Designing a nanobody against Pseudomonas GatCAB subunit A

The target is subunit A of the Pseudomonas Asp-tRNA(Asn)/Glu-tRNA(Gln) amidotransferase GatCAB, possibly just one domain of it.

Target sequence: MELTKDAARSLRDGGIDAIAALDVALSKVLKELDQAQHAEFKNAIGRAITAVINETITPAIKAYPVLEPDQATWGEVVGRQAAKRATFG

Starting nanobody, numbered sequentially along the chain: QVQLQESGGGLVQAGDSLRLSCTTSGSTFSIIEMGWFRQAPGEEREFGASILWEATTEYADSVKGRFTISRDNAKNTVYLQMNSLKAEDTAVYYCAAAVYSVSRRTLEYGYWGQGTQVTVSS

A model of the two together, with the target as the first chain:
């Protein structure tokens, strides 16, 4: 896969947003389901999140290692994406 | 790759509150879920609470209503707020991080902190 650095950053950031959306969706779904059903949906969402990581975040960082932030920078990236989602949503 | 460090443990009286913190460092982007486990002397480690990213939480029945897990992504820190502590809450508390295991088709806690002691006296 051939990416520009800007495209790779967008792919990484899009992956972060997708993870957050799936988490919120799972939270709402579990509130309406019996406890016996929780593990099935939690594992299904875990699979989806892992696919998002593997298909967006990982390839972006592989193409441009500078996009893999250290701990302090990672927290900032995640926080910035959360702020953007709150503005649009 | 991923290091977890717990803090905030100590000796308290029954009925007291205590807040544990767990700071993550390293390459954390693959972590799906954070959790708190505990191990009392002579017992097996047991699940206490988990949080997936920020919204989805689960609690063991023994702590539900008294403990609250939360996460501050800007600080890479997960908290366990423990209220109405009882003597049976005495244990070493471990922070843990889970990734999805493709082969086992489940979330699996592969990274563990060294633990922090919580002692609740009567």
């Amino acid at each position: 896969m051939e990416l520009t650095k800007d495209a790779a950053r967008s792919l990484r950031d899009g992956g972060i947003d997708a993870i957050a959306a799936l988490d919120v969706a799972l939270s709402k779904v579990l509130k309406e389901l019996d406890q016996a059903q929780h593990a099935e949906f939690k594992n299904a969402i875990g699979r989806a999140i892992t696919a998002v990581i593997n298909e967006t975040i990982t390839p972006a960082i592989k193409a441009y290692p500078v996009l893999e932030p250290d701990q302090a920078t990672w927290g900032e990236v995640v926080g910035r994406q959360a702020a953007k989602r709150a503005t649009f949503g | 790759q991923v290091q977890l460090q717990e803090s905030g443990g100590g000796l308290v009286q029954a009925g007291d509150s205590l807040r544990l913190s767990c700071t993550t460092s390293g390459s954390t982007f693959s972590i799906i879920e954070m959790g708190w486990f505990r191990q009392a002397p002579g017992e097996e480690r047991e699940f206490g609470a988990s949080i997936l990213w920020e919204a989805t939480t689960e609690y063991a029945d023994s702590v539900k209503g008294r403990f609250t897990i939360s996460r501050d992504n800007a600080k890479n820190t997960v908290y366990l707020q423990m209220n109405s502590l009882k003597a049976e809450d005495t244990a070493v508390y471990y922070c843990a991080a889970a990734v999805y295991s493709v082969s086992r088709r489940t979330l699996e806690y592969g990274y563990w902190g060294q633990g922090t002691q919580v002692t609740v006296s009567s």

All structures and binding outcomes here are computed predictions rather than measurements.

1. What happens when the binder's CDR2 takes the replacement S50E? The variant ranks far worse than the starting design, which is kept. S50 forms a hydrogen bond with target K42, whereas the glutamate variant cannot be placed reliably on the target. An acid might seem a natural partner for lysine, but binder E33 and E58 already pair with K42, so another may crowd the site with bulk and negative charge.

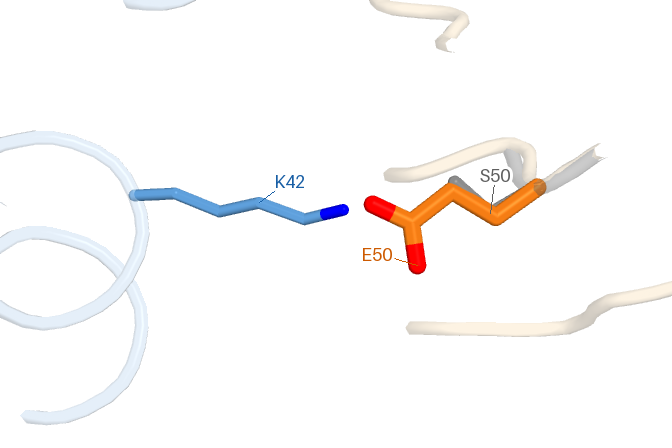
S50E is shown near target K42, with the variant laid onto the earlier design's pose, the old side chain in gray, the new one in orange and target residues in blue. Throughout, dashed lines are the polar contacts of just the one model drawn; the text counts only contacts that most of the models share.

2. How does the starting design respond to L52A together with Y100V? The predicted loss is large, and neither replacement is kept. Binder L52 rests against target D23 and K42, while Y100 in CDR3 covers target G46, R47 and T50. With both side chains shortened, no dependable binding arrangement emerges. Lost packing is a plausible cause, though the two effects cannot be separated.

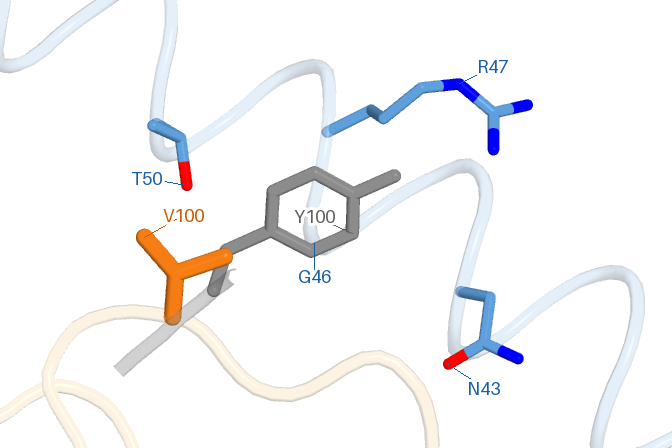
Y100V is shown with target N43, G46, R47 and T50, the variant laid onto the earlier design's pose.

3. What does E33D, in the binder's CDR1, do? The modelled interaction gets much weaker, so the starting design stands. E33 makes a salt bridge with target K42, and with aspartate the binder's position becomes uncertain. The charge is the same but the side chain is one carbon shorter, which suggests that length matters in fitting against this lysine.

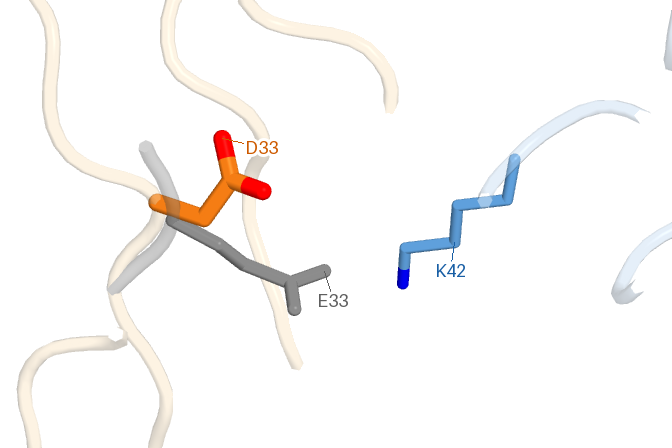
E33D appears beside target K42, with the variant laid onto the earlier design's pose.

4. What follows from T56Y in CDR2? Predicted affinity is higher, and this variant becomes the best design so far. Binder T56 hydrogen-bonds to target D23 and S27 and touches L26 and S27. Tyrosine gives up those bonds and lies across target S27, L30, K31 and H38, where its broad ring probably covers more nonpolar surface. The binder also shifts: its G26 backbone and T28 gain hydrogen bonds to target Q71, while its S50 loses the bond to target K42.

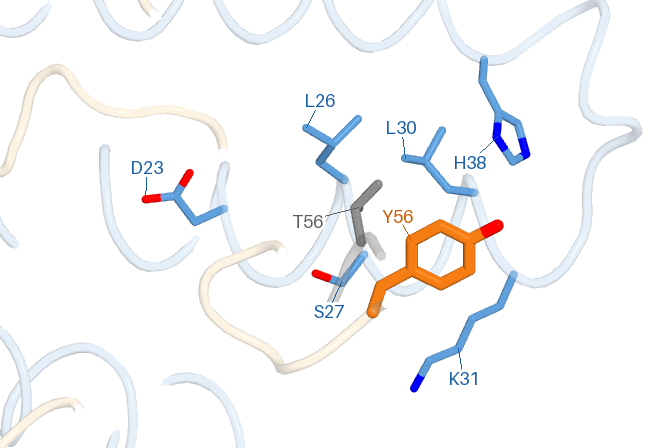
T56Y is shown among target D23, L26, S27, L30, K31 and H38.

5. With Y56 in place, what is the effect of G26K and E33H together? The modelled interface deteriorates sharply, and both replacements are dropped. Binder G26 has a backbone hydrogen bond to target Q71, and E33 has its salt bridge to target K42. The variant yields no trustworthy model of the complex. Histidine lacks the negative charge that suits K42, and lysine restricts the backbone more than glycine does, so either could be responsible.

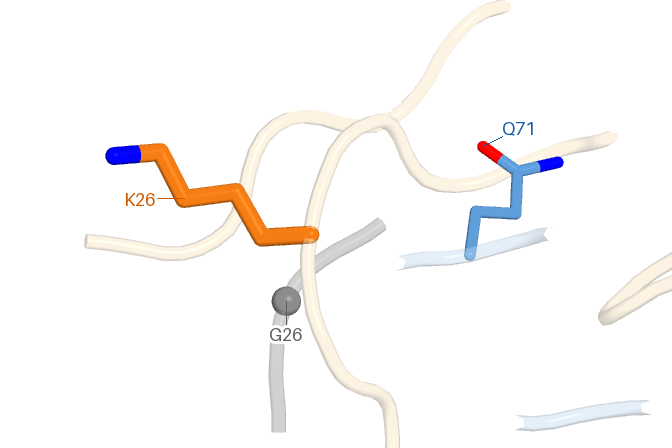
G26K is shown near target Q71.

6. How does the best design so far fare with S30Y and E54V? There is a predicted gain, and both replacements carry forward. Binder S30 only grazes target I53, whereas tyrosine lies against target T50 and I53 and hydrogen-bonds to N54 and T58. Such a mix of greasy and polar neighbors suits a ring tipped with a hydroxyl. At binder position 54, glutamate touches target S27, while valine settles against D23 and V24, removing a negative charge near the acidic D23. Either replacement, or both, may supply the gain.

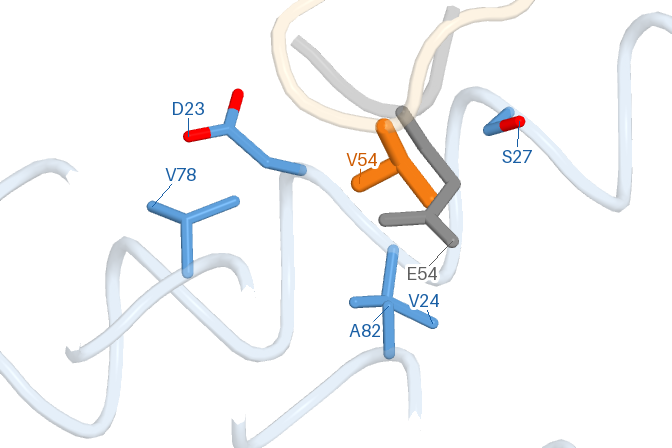
E54V is shown with target D23, V24, S27, V78 and A82.

7. What comes of G26L on its own? This variant ranks far worse, so the binder keeps its glycine. The backbone hydrogen bond from G26 to target Q71 disappears, and leucine finds no lasting contact in exchange. Binder Y30 also loses its hydrogen bond to target N54. Glycine may allow a CDR1 shape that larger residues disfavor, an idea consistent with the earlier variant containing G26K.

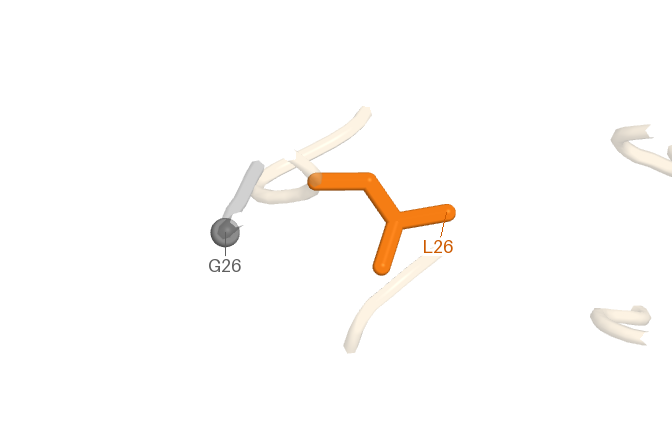
G26L is shown with the old binder laid onto the new pose, and no target residue is close enough to be drawn.

8. What happens when Y56I is combined with Y100N? Predicted affinity is much lower, and both tyrosines stay. The binder moves, so that I56 meets target A20 and V78 instead of the S27, L30, K31 and H38 patch under Y56. Binder N100 hydrogen-bonds to target T50 but lacks the tyrosine's packing across G46, R47 and T50. Binder F29 also loses touch with target W74. The two rings may help hold the binder in position, but their shares in the loss are unknown.

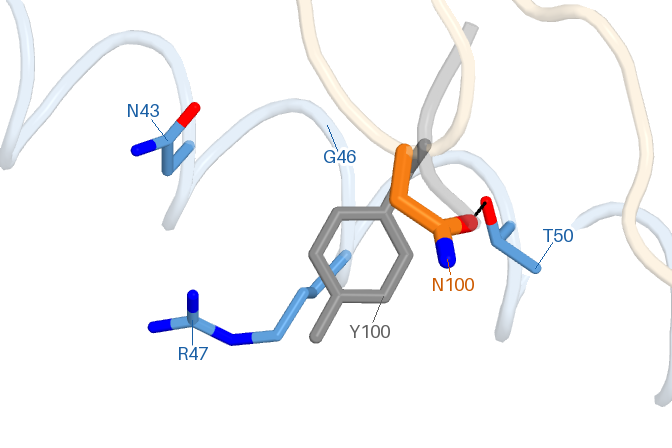
Y100N is shown with target N43, G46, R47 and T50.

9. What does F29L do in CDR1? The modelled interaction gets stronger, making this the best design so far. Binder F29 nestles against target I53, I57, P69 and W74, and leucine keeps these partners except for P69. Meanwhile the binder's framework engages: N73 gains a backbone hydrogen bond to target T73, N76 touches that same threonine, and A74 meets target E76. Binder W53 loses contact with target W74, and Y56 with target H38. The compact leucine may fit this hydrophobic patch in a way that lets the framework come closer.

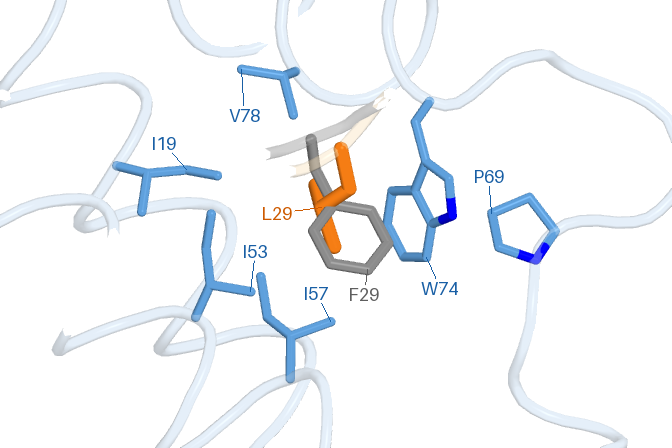
F29L is shown among target I19, I53, I57, P69, W74 and V78.

10. Building on L29, how do W53F and R105G fare together? Predicted affinity is about the same, and the pair is not adopted. Binder W53 lies against target D23 and G75, and phenylalanine keeps both while adding V78 and G79. Binder R105 has no consistent partner, and glycine there merely brushes target N43. Elsewhere, binder T106 gains contact with target N43, while E33 loses its packing against target K42. The effects may each be small, or they may cancel.

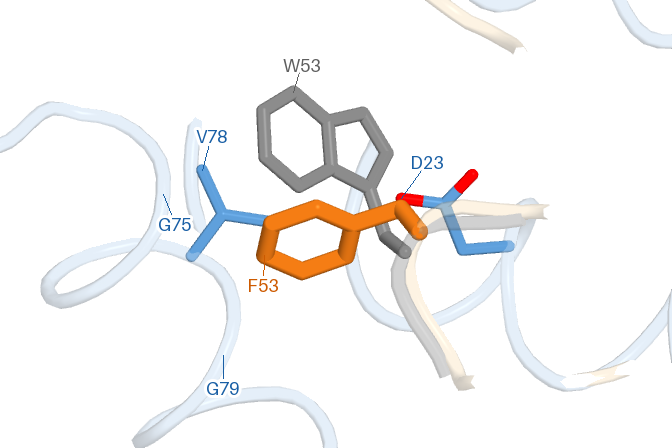
W53F is shown with target D23, G75, V78 and G79.

11. What is the result of L29M with Y100Q? The variant ranks worse, so L29 and Y100 remain. The immediate partners do not change: methionine meets target I53, I57 and W74, and glutamine meets target G46, R47 and T50. However, the binder's framework contacts with target T73 and E76 vanish. Binder R105 gains a backbone hydrogen bond to target R47 but also brings its positive charge close to that arginine. The more flexible side chains may seat the binder less well, though neither can be blamed individually.

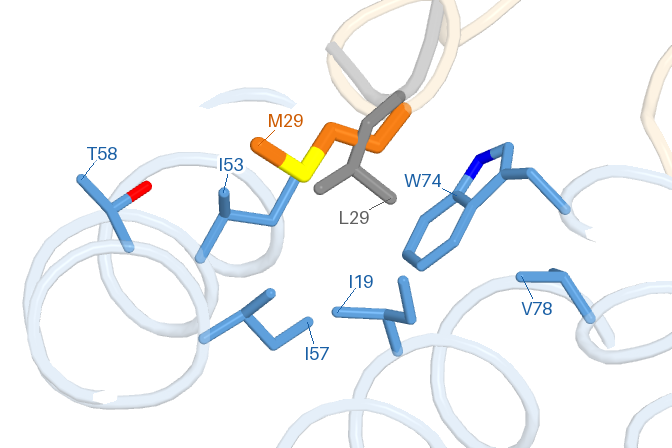
L29M is shown among target I19, I53, I57, T58, W74 and V78.

12. How does Y56D affect the design? It brings a large predicted loss and is set aside. Binder Y56 spreads over target S27, L30 and K31. Aspartate still touches S27, hydrogen-bonds to it and forms a salt bridge with K31, but it leaves L30 uncovered. Exposed polar bonds compete with water and often add little. Taken with the threonine and isoleucine seen here earlier, this suggests that the site favors a broad ring.

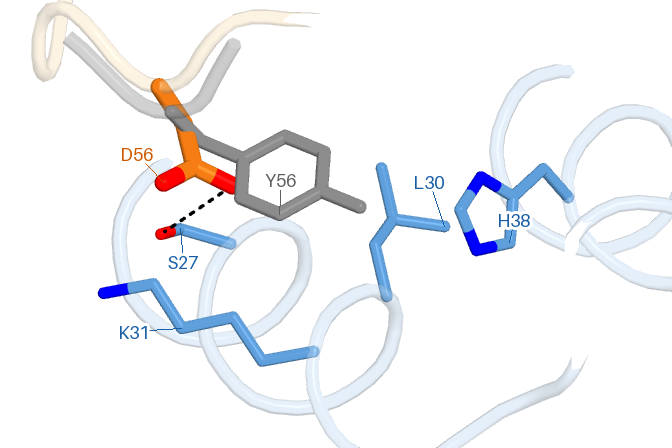
Y56D is shown with target S27, L30, K31 and H38.

13. What does W53F do when made alone? The ranking is essentially unchanged, and the binder keeps W53. As in the paired variant, phenylalanine retains tryptophan's contacts with target D23 and G75 and also reaches V78 and G79. Either aromatic side chain appears adequate here, and touching more residues does not by itself raise predicted affinity.

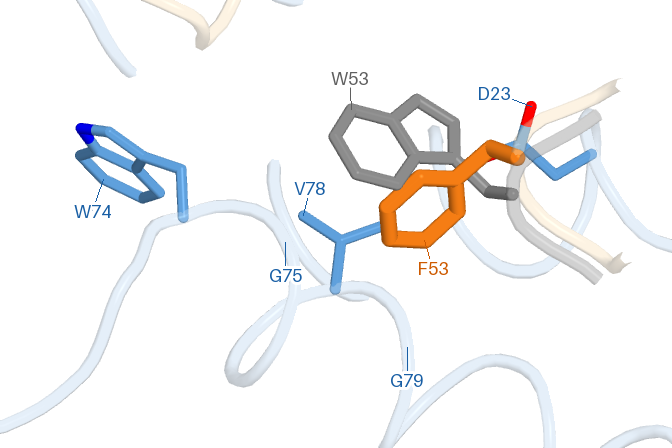
W53F is shown with target D23, W74, G75, V78 and G79.

14. What about V99I in the binder's CDR3? The modelled interaction is about as strong as before, so V99 is retained. Neither valine nor isoleucine makes a persistent contact with the target. Adding one carbon to a side chain that is not engaged probably leaves the interface much as it was.

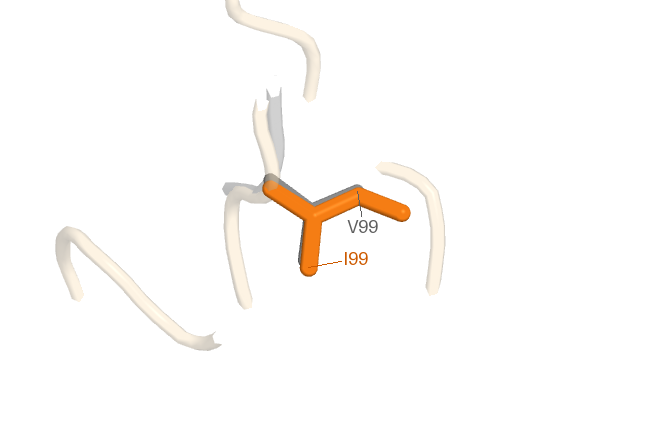
V99I is shown with no target residue close enough to be drawn.

15. How does the binder respond to Y30I together with E58T? Predicted affinity falls steeply, and neither replacement carries forward. Binder Y30 rests on target T50, I53 and N54 and hydrogen-bonds to N54 and T58, whereas isoleucine keeps only I53. Binder E58 has a hydrogen bond to target H38 and a salt bridge to K42, whereas threonine just skims target Q35. Binder L29 also slips off target I53 and I57. New hydrogen bonds to target Q71 apparently cannot make up for losses in both loops.

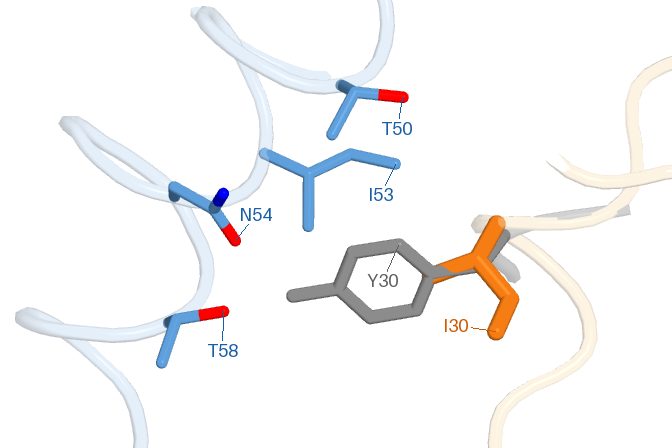
Y30I is shown with target T50, I53, N54 and T58.

16. What is the effect of Y30L alone? The modelled interface deteriorates, and Y30 stays. Like isoleucine, leucine touches only target I53, giving up the packing on T50 and N54 and the hydrogen bonds to N54 and T58. Binder W53 regains contact with target W74, but evidently that is not enough. This single replacement supports the inference that position 30 benefits from tyrosine's reach and hydroxyl, beyond hydrophobicity alone.

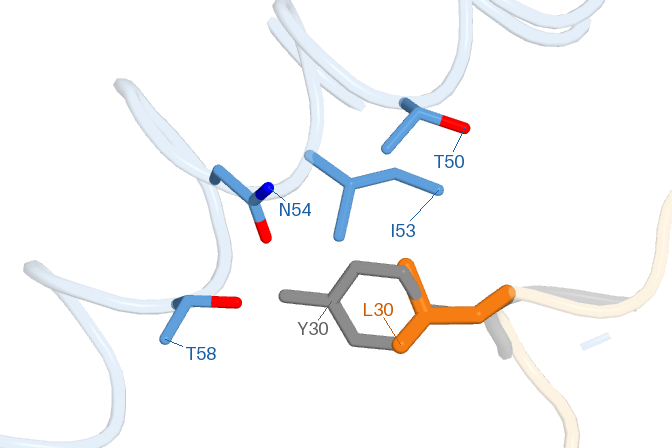
Y30L is shown with target T50, I53, N54 and T58.

17. What does E33D do when made in the best design so far? The variant ranks worse, and E33 is kept. Binder E33 both lies against target K42 and forms a salt bridge with it, while aspartate preserves the bridge but loses the packing. The predicted loss is smaller than in the starting design, perhaps because the rest of the interface now holds the binder more firmly. Both results suggest that glutamate's extra length helps.

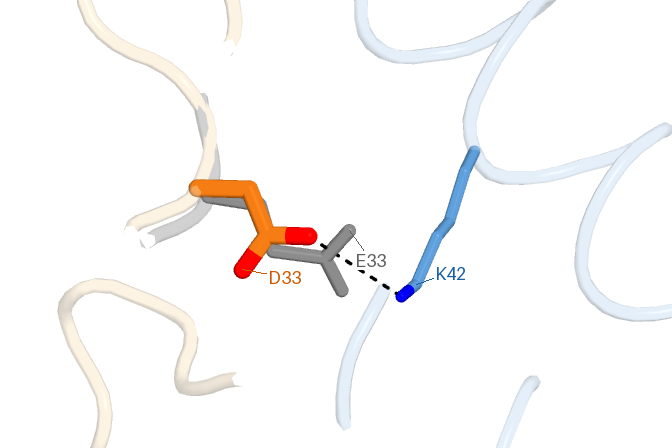
E33D is shown beside target K42.

The best design overall is variant 9, which carries F29L, S30Y, E54V and T56Y. It ranks far better than the starting design, and its interface is predicted with confidence.

Final sequence: QVQLQESGGGLVQAGDSLRLSCTTSGSTLYIIEMGWFRQAPGEEREFGASILWVAYTEYADSVKGRFTISRDNAKNTVYLQMNSLKAEDTAVYYCAAAVYSVSRRTLEYGYWGQGTQVTVSS

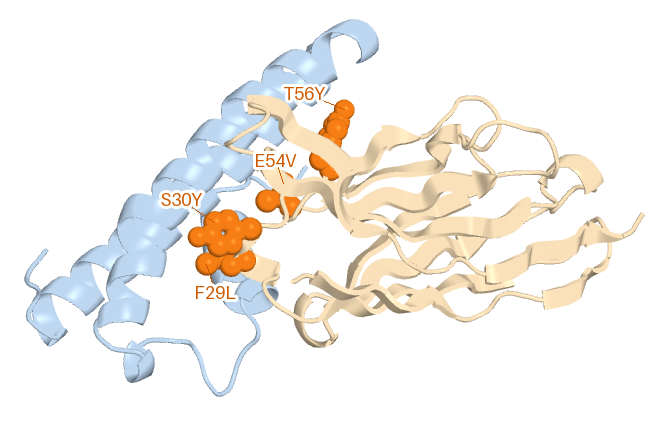
The whole final complex is shown with the target in pale blue, the binder in pale orange and the side chains that differ from the start as orange spheres.

The predictions favor a binder that covers this mostly helical surface with well-fitting nonpolar and aromatic side chains. In CDR1, leucine at position 29 suits target I53, I57 and W74, and comes with framework contacts to target T73 and E76. Tyrosine at binder position 30 covers target T50 and I53 while hydrogen-bonding to N54 and T58. In CDR2, position 56 does best with tyrosine across target S27, L30 and K31, and position 53 accepts tryptophan or phenylalanine against target D23 and G75. Binder V54 beside target D23, L52 against target L26, and Y100 over target G46, R47 and T50 also belong to the favored design, though none was tested alone.

Around target K42, the predictions favor glutamate at binder position 33, with E58 as another salt-bridge partner. They argue against shortening E33, putting a further acid at binder position 50, giving up the glycine at 26, or trading the interface tyrosines for smaller side chains, even ones that offer a new hydrogen bond or salt bridge.